Shaping a nanobody for a coiled-coil protein

A lone glutamine marks the spot where one helix of the target turns from acidic to basic, with glutamates and leucines before it and an arginine and a lysine just after. The site takes in this stretch and a second helical one, and belongs to a coiled coil domain-containing protein from a Gammaproteobacteria bacterium.

The target's sequence is: MSNREKHEDTLQAQLDGWNTELENLKEKAKLAEINLQLEYYTLIDELKLELEQANRKLEVLKGSSDEKWEALKTDIKITWDSVEDLIKSITLP

The starting nanobody's sequence is: QVQLQESGGGLVQAGGSLRLSCAASGSIGSRNRRTWYRQAPGKQREWVATMLSSGLPLYASSVEGRFTLSRDNAKNTVYLQMNSLKPEDTAVYYCNLAQGGDYYWGQGTQVTVSS

Residues are numbered sequentially along each chain, and CDR1, CDR2 and CDR3 are the nanobody's binding loops. Every structure and outcome here is computed, so however believable an effect seems, nobody has measured it. Each candidate changes the incumbent, the best design so far. At first that is the starting nanobody, which has no reliably modelled position on the target.

Should changing the binder's leucine 58 to tyrosine make it bind worse than the incumbent? Yes, it is predicted to bind worse. This CDR2 position gains an aromatic ring and a hydroxyl, but neither version docks convincingly, so no contact explains the loss. The incumbent stays.

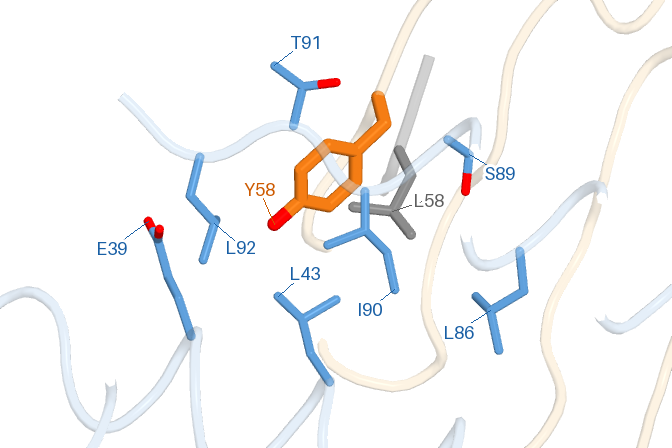
Leucine 58 to tyrosine near target Leu43, Leu86 and Ser89, with the old side chain gray, the new one orange and target residues blue. Only one of the repeated predictions is pictured each time, with dashes for its possible hydrogen bonds; a bond that most other predictions lack is treated as absent in the text.

Does changing arginine 33 to tyrosine, glycine 101 to tyrosine and tyrosine 103 to serine make the binder stickier? No, it is modelled as less sticky. CDR1 gives up a positive charge while CDR3 gains one ring and loses another. With the placement still uncertain, no single change can be blamed, and all are dropped.

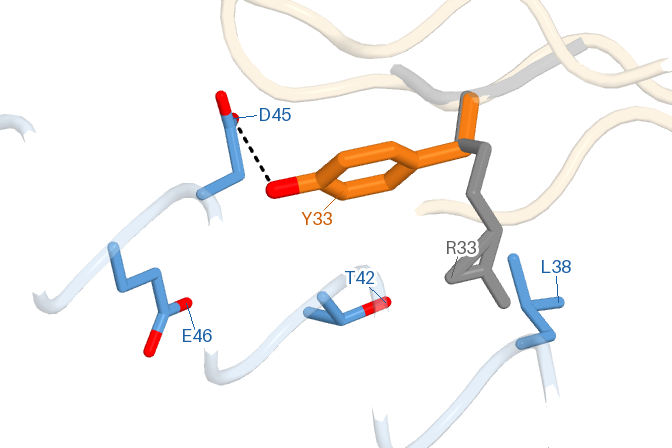
Arginine 33 to tyrosine, with the designs superimposed, near target Thr42, Asp45 and Glu46.

What is the net effect of changing leucine 52 to arginine? A net loss in predicted binding. A positive charge in CDR2 might seem suited to so acidic a target, yet no dependable binding mode emerges, and the leucine stays.

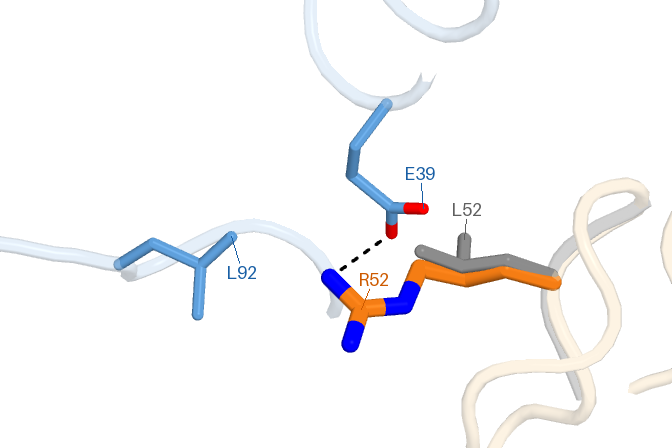
Leucine 52 to arginine, with the designs superimposed, near target Glu39 and Leu92.

Is changing leucine 56 to lysine, glycine 100 to arginine and glycine 101 to serine an upgrade? No, it is a computed downgrade. Both CDR2 and CDR3 gain positive charge without the nanobody finding a definite seat. Simply adding opposite charge appears insufficient, and the candidate is set aside.

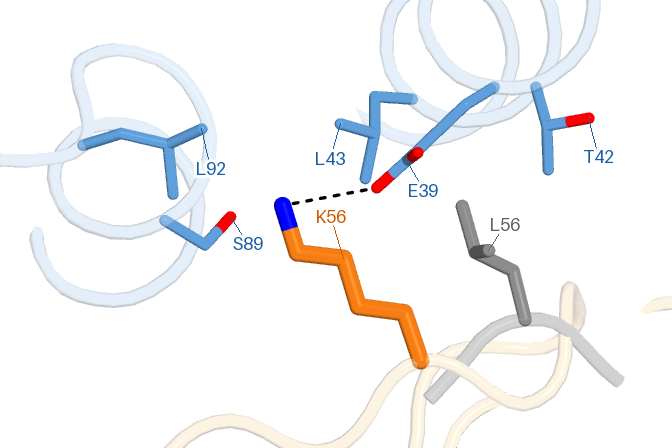
Leucine 56 to lysine near target Glu39, Thr42 and Leu43.

Would a candidate with arginine 33 to glycine, serine 53 to leucine and leucine 58 to isoleucine bind worse? Yes, that is the prediction. CDR1 loses a long charged side chain and CDR2 becomes greasier. There are no trustworthy contacts to compare, and the incumbent holds.

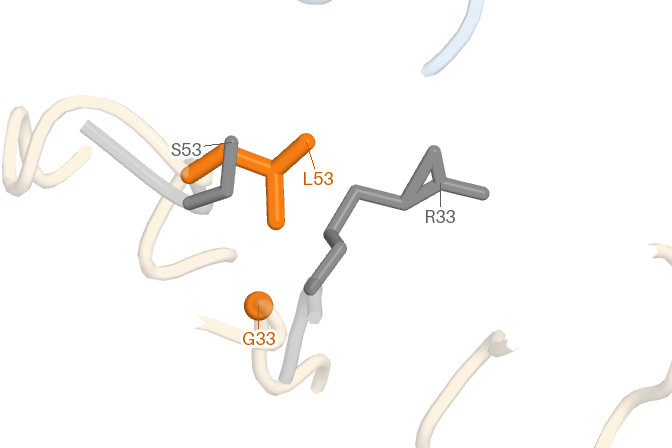
Arginine 33 to glycine and serine 53 to leucine, with the designs superimposed and no target residue close enough to draw.

Is the binder stickier with glycine 100 to threonine, glycine 101 to glutamate and tyrosine 103 to valine? No, it is expected to be less sticky. Replacing both glycines probably stiffens CDR3, which also loses a ring and gains an acid. The docking remains unresolved, leaving the cause open, and none of this is kept.

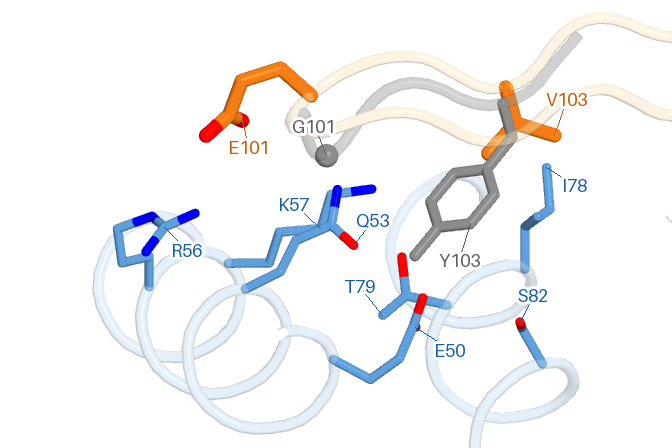
Tyrosine 103 to valine and glycine 101 to glutamate near target Glu50, Gln53, Arg56 and Ile78.

What does glycine 101 to tyrosine do to binding on its own? It brings a predicted net loss. A large ring offers CDR3 more surface to bury, but the model identifies no reliable partner for it. Glycine remains.

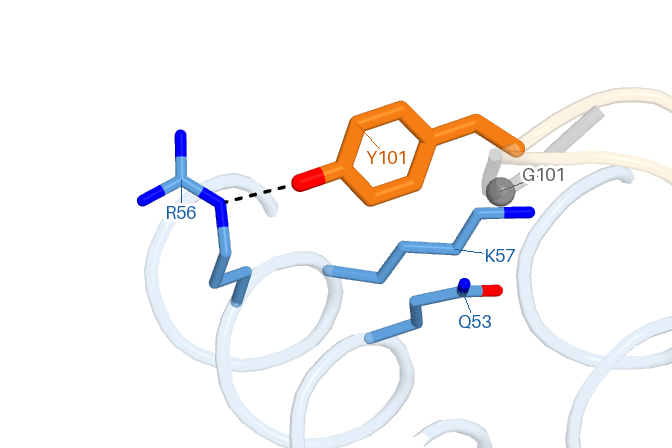
Glycine 101 to tyrosine near target Gln53, Arg56 and Lys57.

Do serine 53 to tyrosine, leucine 56 to isoleucine and leucine 58 to proline amount to an upgrade? No, they are modelled as a downgrade. Together they add bulk and backbone constraint to CDR2, still without a clear interface to interpret. The incumbent survives.

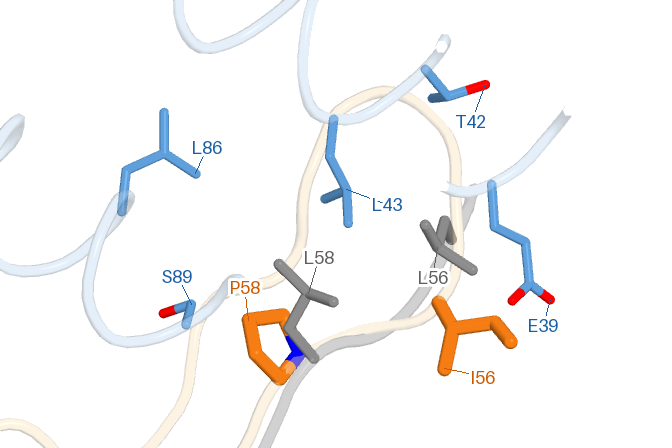
Leucine 58 to proline and leucine 56 to isoleucine near target Glu39, Leu43 and Ser89.

In choosing what to keep, should we expect worse binding from serine 54 to asparagine with alanine 98 to arginine? Yes, worse than the incumbent in the prediction. A small polar residue in CDR2 grows into an amide and CDR3 gains a long positive arm, but the complex stays ill defined. The pair is discarded without either change being judged alone.

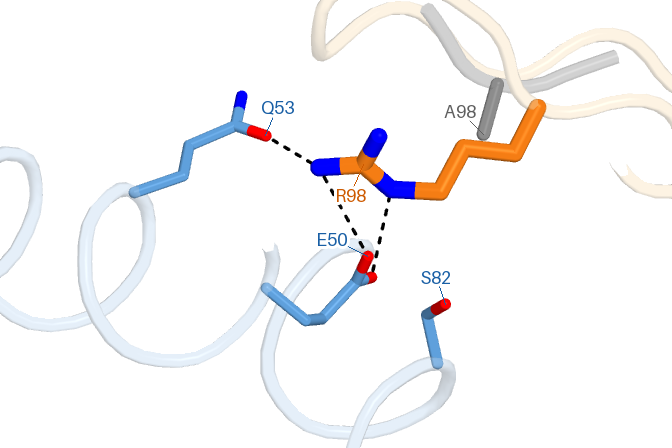
Alanine 98 to arginine near target Glu50, Gln53 and Ser82.

Does glycine 101 to isoleucine make the binder stickier? No, it is computed to be less sticky. Like tyrosine, this bulky, uncharged side chain fails to give CDR3 a definite hold, and there are no contacts to say why. The starting design is still the incumbent.

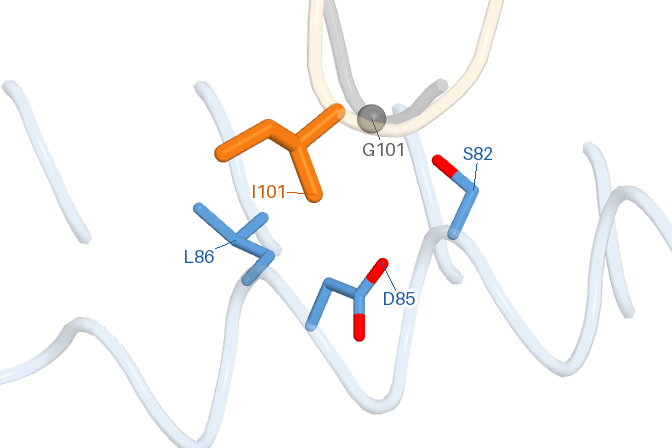
Glycine 101 to isoleucine, with the designs superimposed, near target Ser82, Asp85 and Leu86.

What is the net effect of leucine 52 to isoleucine with alanine 98 to arginine? A net gain in predicted binding, and the nanobody now takes a well-defined position. In CDR2, Ile52 rests against the target's Leu43 and Glu46. In CDR3, Arg98 lies against target Ser82 and forms a salt bridge, a pairing of opposite charges, with Asp85.

A hydrophobic contact on one helix and a charged one on the other plausibly fix the orientation. The same arginine lost when paired with Asn54, so context matters, and neither change earns the credit alone. Both pass into the new incumbent.

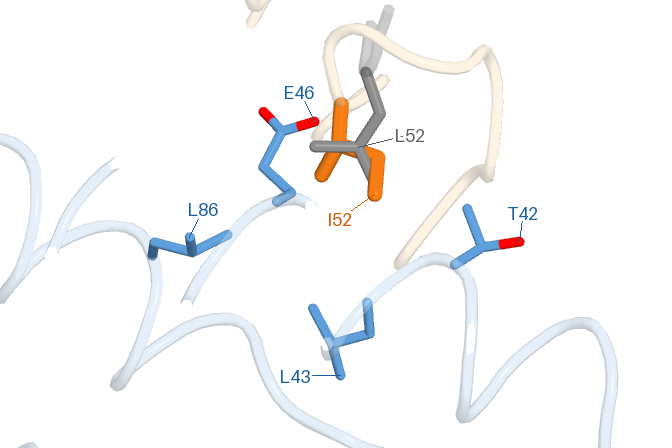
Leucine 52 to isoleucine near target Thr42, Leu43, Glu46 and Leu86.

Is changing arginine 34 to tryptophan, proline 57 to alanine and glycine 101 to glutamate an upgrade? Yes, a predicted upgrade, and all three are carried forward. Position 34 in CDR1 and position 57 in CDR2 have no lasting target contact before or after. Gly101 only grazed target Ile78, whereas Glu101 forms a salt bridge with Arg56, rests on Gln53 and makes a backbone hydrogen bond to it.

The whole nanobody also shifts. Its Arg98 now packs and pairs with target Glu50, and its framework Tyr37 hydrogen bonds to Asp85. In exchange, binder Arg33 loses a hydrogen bond to the backbone of target Ser82, binder Trp47 leaves Thr91, and binder Ser53 loses its backbone bond to Glu46. An acid suits the basic end of this helix, but Glu101 appeared in an earlier losing combination, and the other two changes may contribute by reshaping their loops.

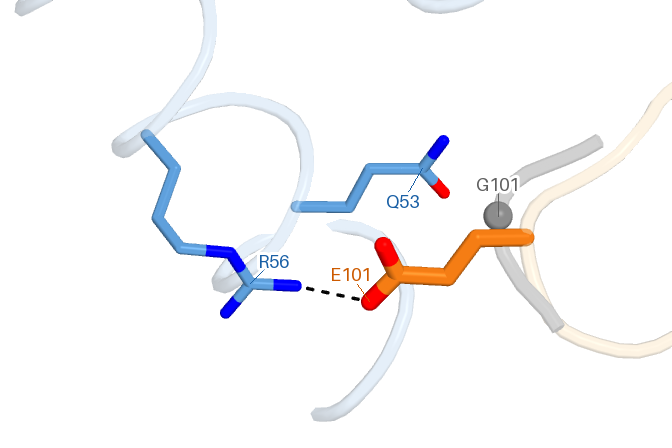
Glycine 101 to glutamate, with the designs superimposed, near target Gln53 and Arg56.

Should arginine 98 to histidine bind worse than this incumbent? Yes, far worse by prediction. Histidine still lies against target Glu50, but the salt bridge to it and the hydrogen bond to Gln53 are gone. Histidine is shorter and mostly neutral, which suggests that this CDR3 position needs arginine's reach and charge as well as mere contact. Arginine stays.

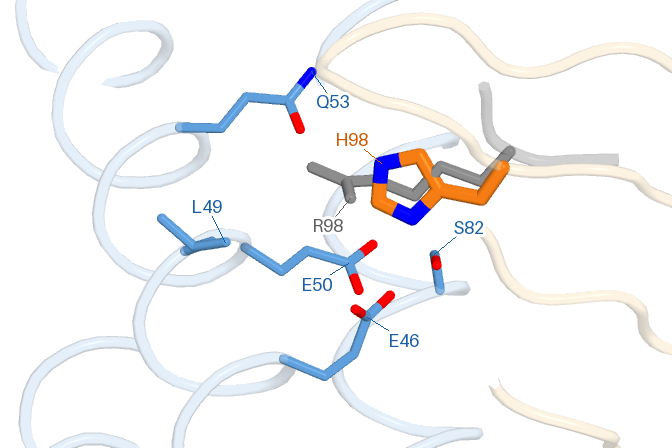
Arginine 98 to histidine near target Glu46, Glu50 and Gln53.

Do arginine 33 to lysine, glutamate 101 to phenylalanine and tyrosine 103 to lysine make the binder stickier? No, it is modelled as far less sticky, and its placement becomes uncertain. In the incumbent, CDR1's Arg33 forms salt bridges with target Glu46 and Glu50, hydrogen bonds to Ser82 and leans on Leu86. CDR3's Tyr103 hydrogen bonds to target Glu50, Gln53 and Thr79 while packing against Ile78 and Ser82.

Lysine keeps arginine's charge but lacks its broad bonding head, and it cannot mimic tyrosine's ring. Phenylalanine cannot form Glu101's salt bridge with target Arg56. Any of these could matter, and all are rejected.

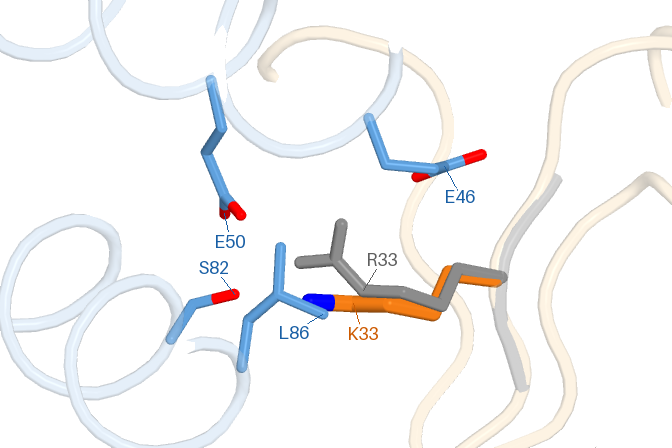
Arginine 33 to lysine, with the designs superimposed, near target Glu46, Glu50, Ser82 and Leu86.

What is the net effect of arginine 31 to phenylalanine, isoleucine 52 to alanine and serine 54 to isoleucine? A large net loss in computed binding, with no dependable docking left. CDR1's Arg31 only brushed target Leu49 and CDR2's Ser54 only brushed Thr42, while Ile52 sat against Thr42 and Glu46. Shrinking Ile52 may leave a gap, though the bulky newcomers could also crowd the helix. The incumbent stands.

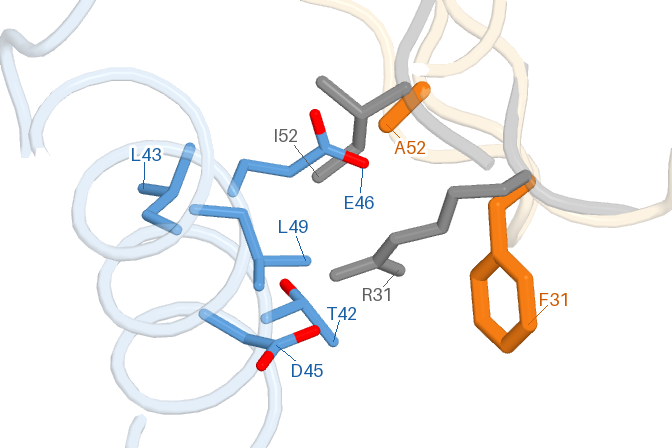
Arginine 31 to phenylalanine and isoleucine 52 to alanine, with the designs superimposed, near target Thr42, Glu46 and Leu49.

Is isoleucine 52 to leucine with arginine 98 to alanine an upgrade? No, it is a large predicted downgrade. Restoring these starting residues dissolves the defined interface, even with Glu101 present. Alanine cannot reproduce arginine's bonds to target Glu50 and Gln53, and leucine, branched farther from the backbone, may sit differently against Thr42 and Glu46. The reversal is not adopted.

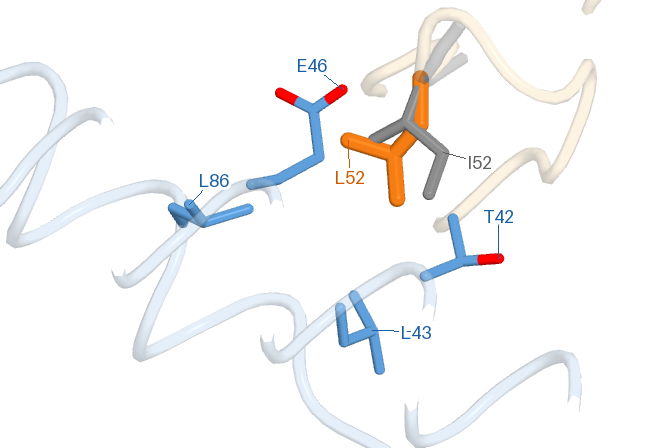
Isoleucine 52 to leucine near target Thr42, Leu43, Glu46 and Leu86.

Would arginine 31 to glutamine, isoleucine 52 to arginine and arginine 98 to lysine bind worse? Yes, far worse in the model, which can no longer place the nanobody reliably. Arginine puts a long charged chain where compact Ile52 met the helix, lysine may not span target Glu50 and Gln53 as Arg98 did, and position 31 loses its charge. These effects cannot be separated, and the incumbent is retained.

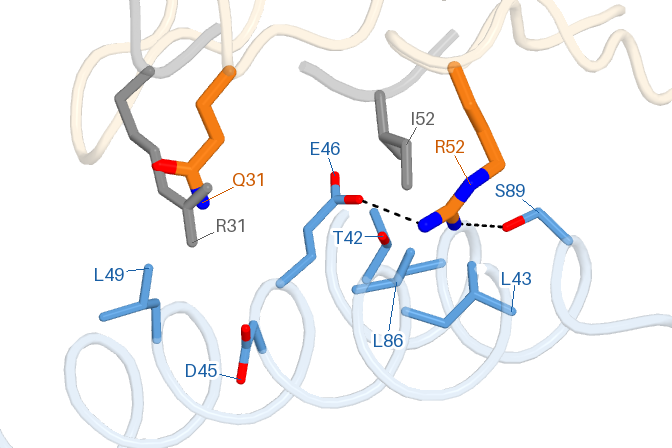
Isoleucine 52 to arginine and arginine 31 to glutamine near target Leu43, Asp45, Glu46 and Leu49.

Does leucine 58 to alanine make the binder stickier? Yes, it is predicted to be stickier, and it becomes the incumbent. This CDR2 position touches target Ser89 either way, so the new contacts lie elsewhere. Binder Trp47 now meets target Lys88, Ile52 reaches Leu43 again, and Ser53 recovers its backbone hydrogen bond to Glu46. The smaller side chain probably lets its neighbours settle closer, a reading consistent with the earlier loss for bulky tyrosine here.

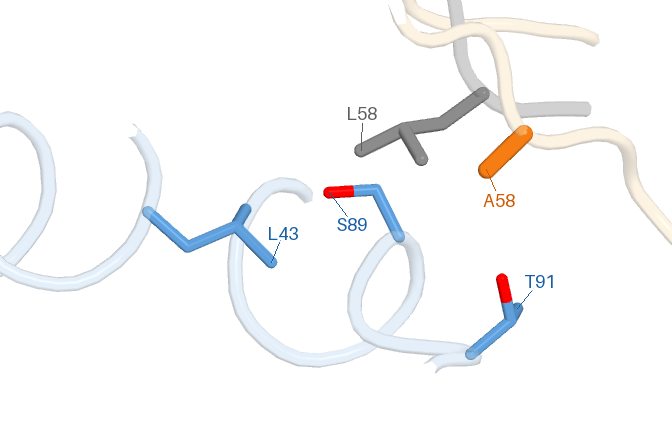
Leucine 58 to alanine near target Leu43, Ser89 and Thr91.

What is the net effect of serine 54 to asparagine alone? A net loss in expected binding. Serine hydrogen bonds to target Glu39 while resting on Thr42. Asparagine still rests on Thr42 but moves its hydrogen bond there too, and the backbone bond from binder Ser53 to target Glu46 disappears. The larger side chain seems to nudge CDR2 out of alignment, so serine stays.

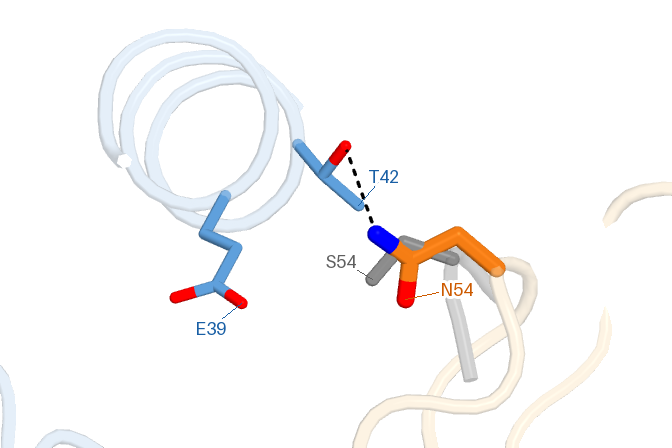
Serine 54 to asparagine near target Glu39 and Thr42.

The best design overall is the incumbent that gained Ala58. It differs from the start by Trp34, Ile52, Ala57, Ala58, Arg98 and Glu101, has a confidently modelled interface, and is predicted to bind far better.

Its sequence is: QVQLQESGGGLVQAGGSLRLSCAASGSIGSRNRWTWYRQAPGKQREWVATMISSGLAAYASSVEGRFTLSRDNAKNTVYLQMNSLKPEDTAVYYCNLRQGEDYYWGQGTQVTVSS

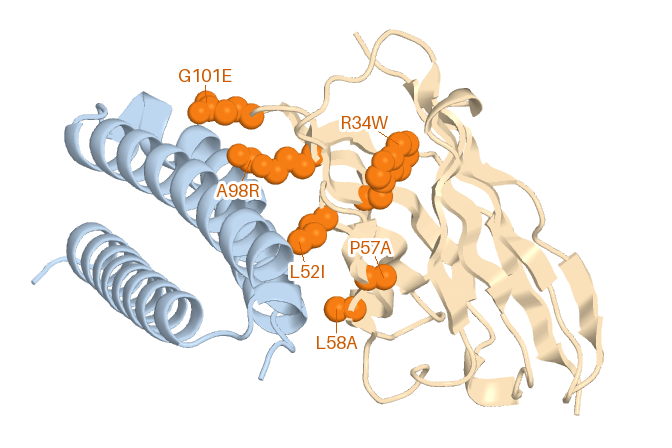
The whole final complex, with the target pale blue, the binder pale orange and side chains that differ from the start as orange spheres.

For this target, the predictions favor charges placed against specific partners. Binder Arg98, the best supported by a single change, pairs with target Glu50 and bonds to Gln53. Arg33 spans target Glu46 and Glu50, Arg31 pairs with Asp45, and Glu101 answers Arg56. Binder aromatics cover the second helix, with Tyr103 against target Ile78, Thr79 and Ser82, Tyr37 bonding to Asp85, and Trp47 lying over Asp85, Lys88 and Ser89.

In CDR2 the predictions favor compact side chains: Ile52 against target Thr42, Leu43 and Glu46, serines at 53 and 54 bonding to Glu46 and Glu39, and alanine at 58 beside Ser89, with Leu56 resting on Glu39. They argue against enlarging positions 54 or 58, replacing Arg98, or scattering positive charge in the hope that it finds an acid. Substitutes for Arg33, Ile52, Glu101 and Tyr103 also fare poorly in the docked design, though only in combinations that leave each one's share uncertain.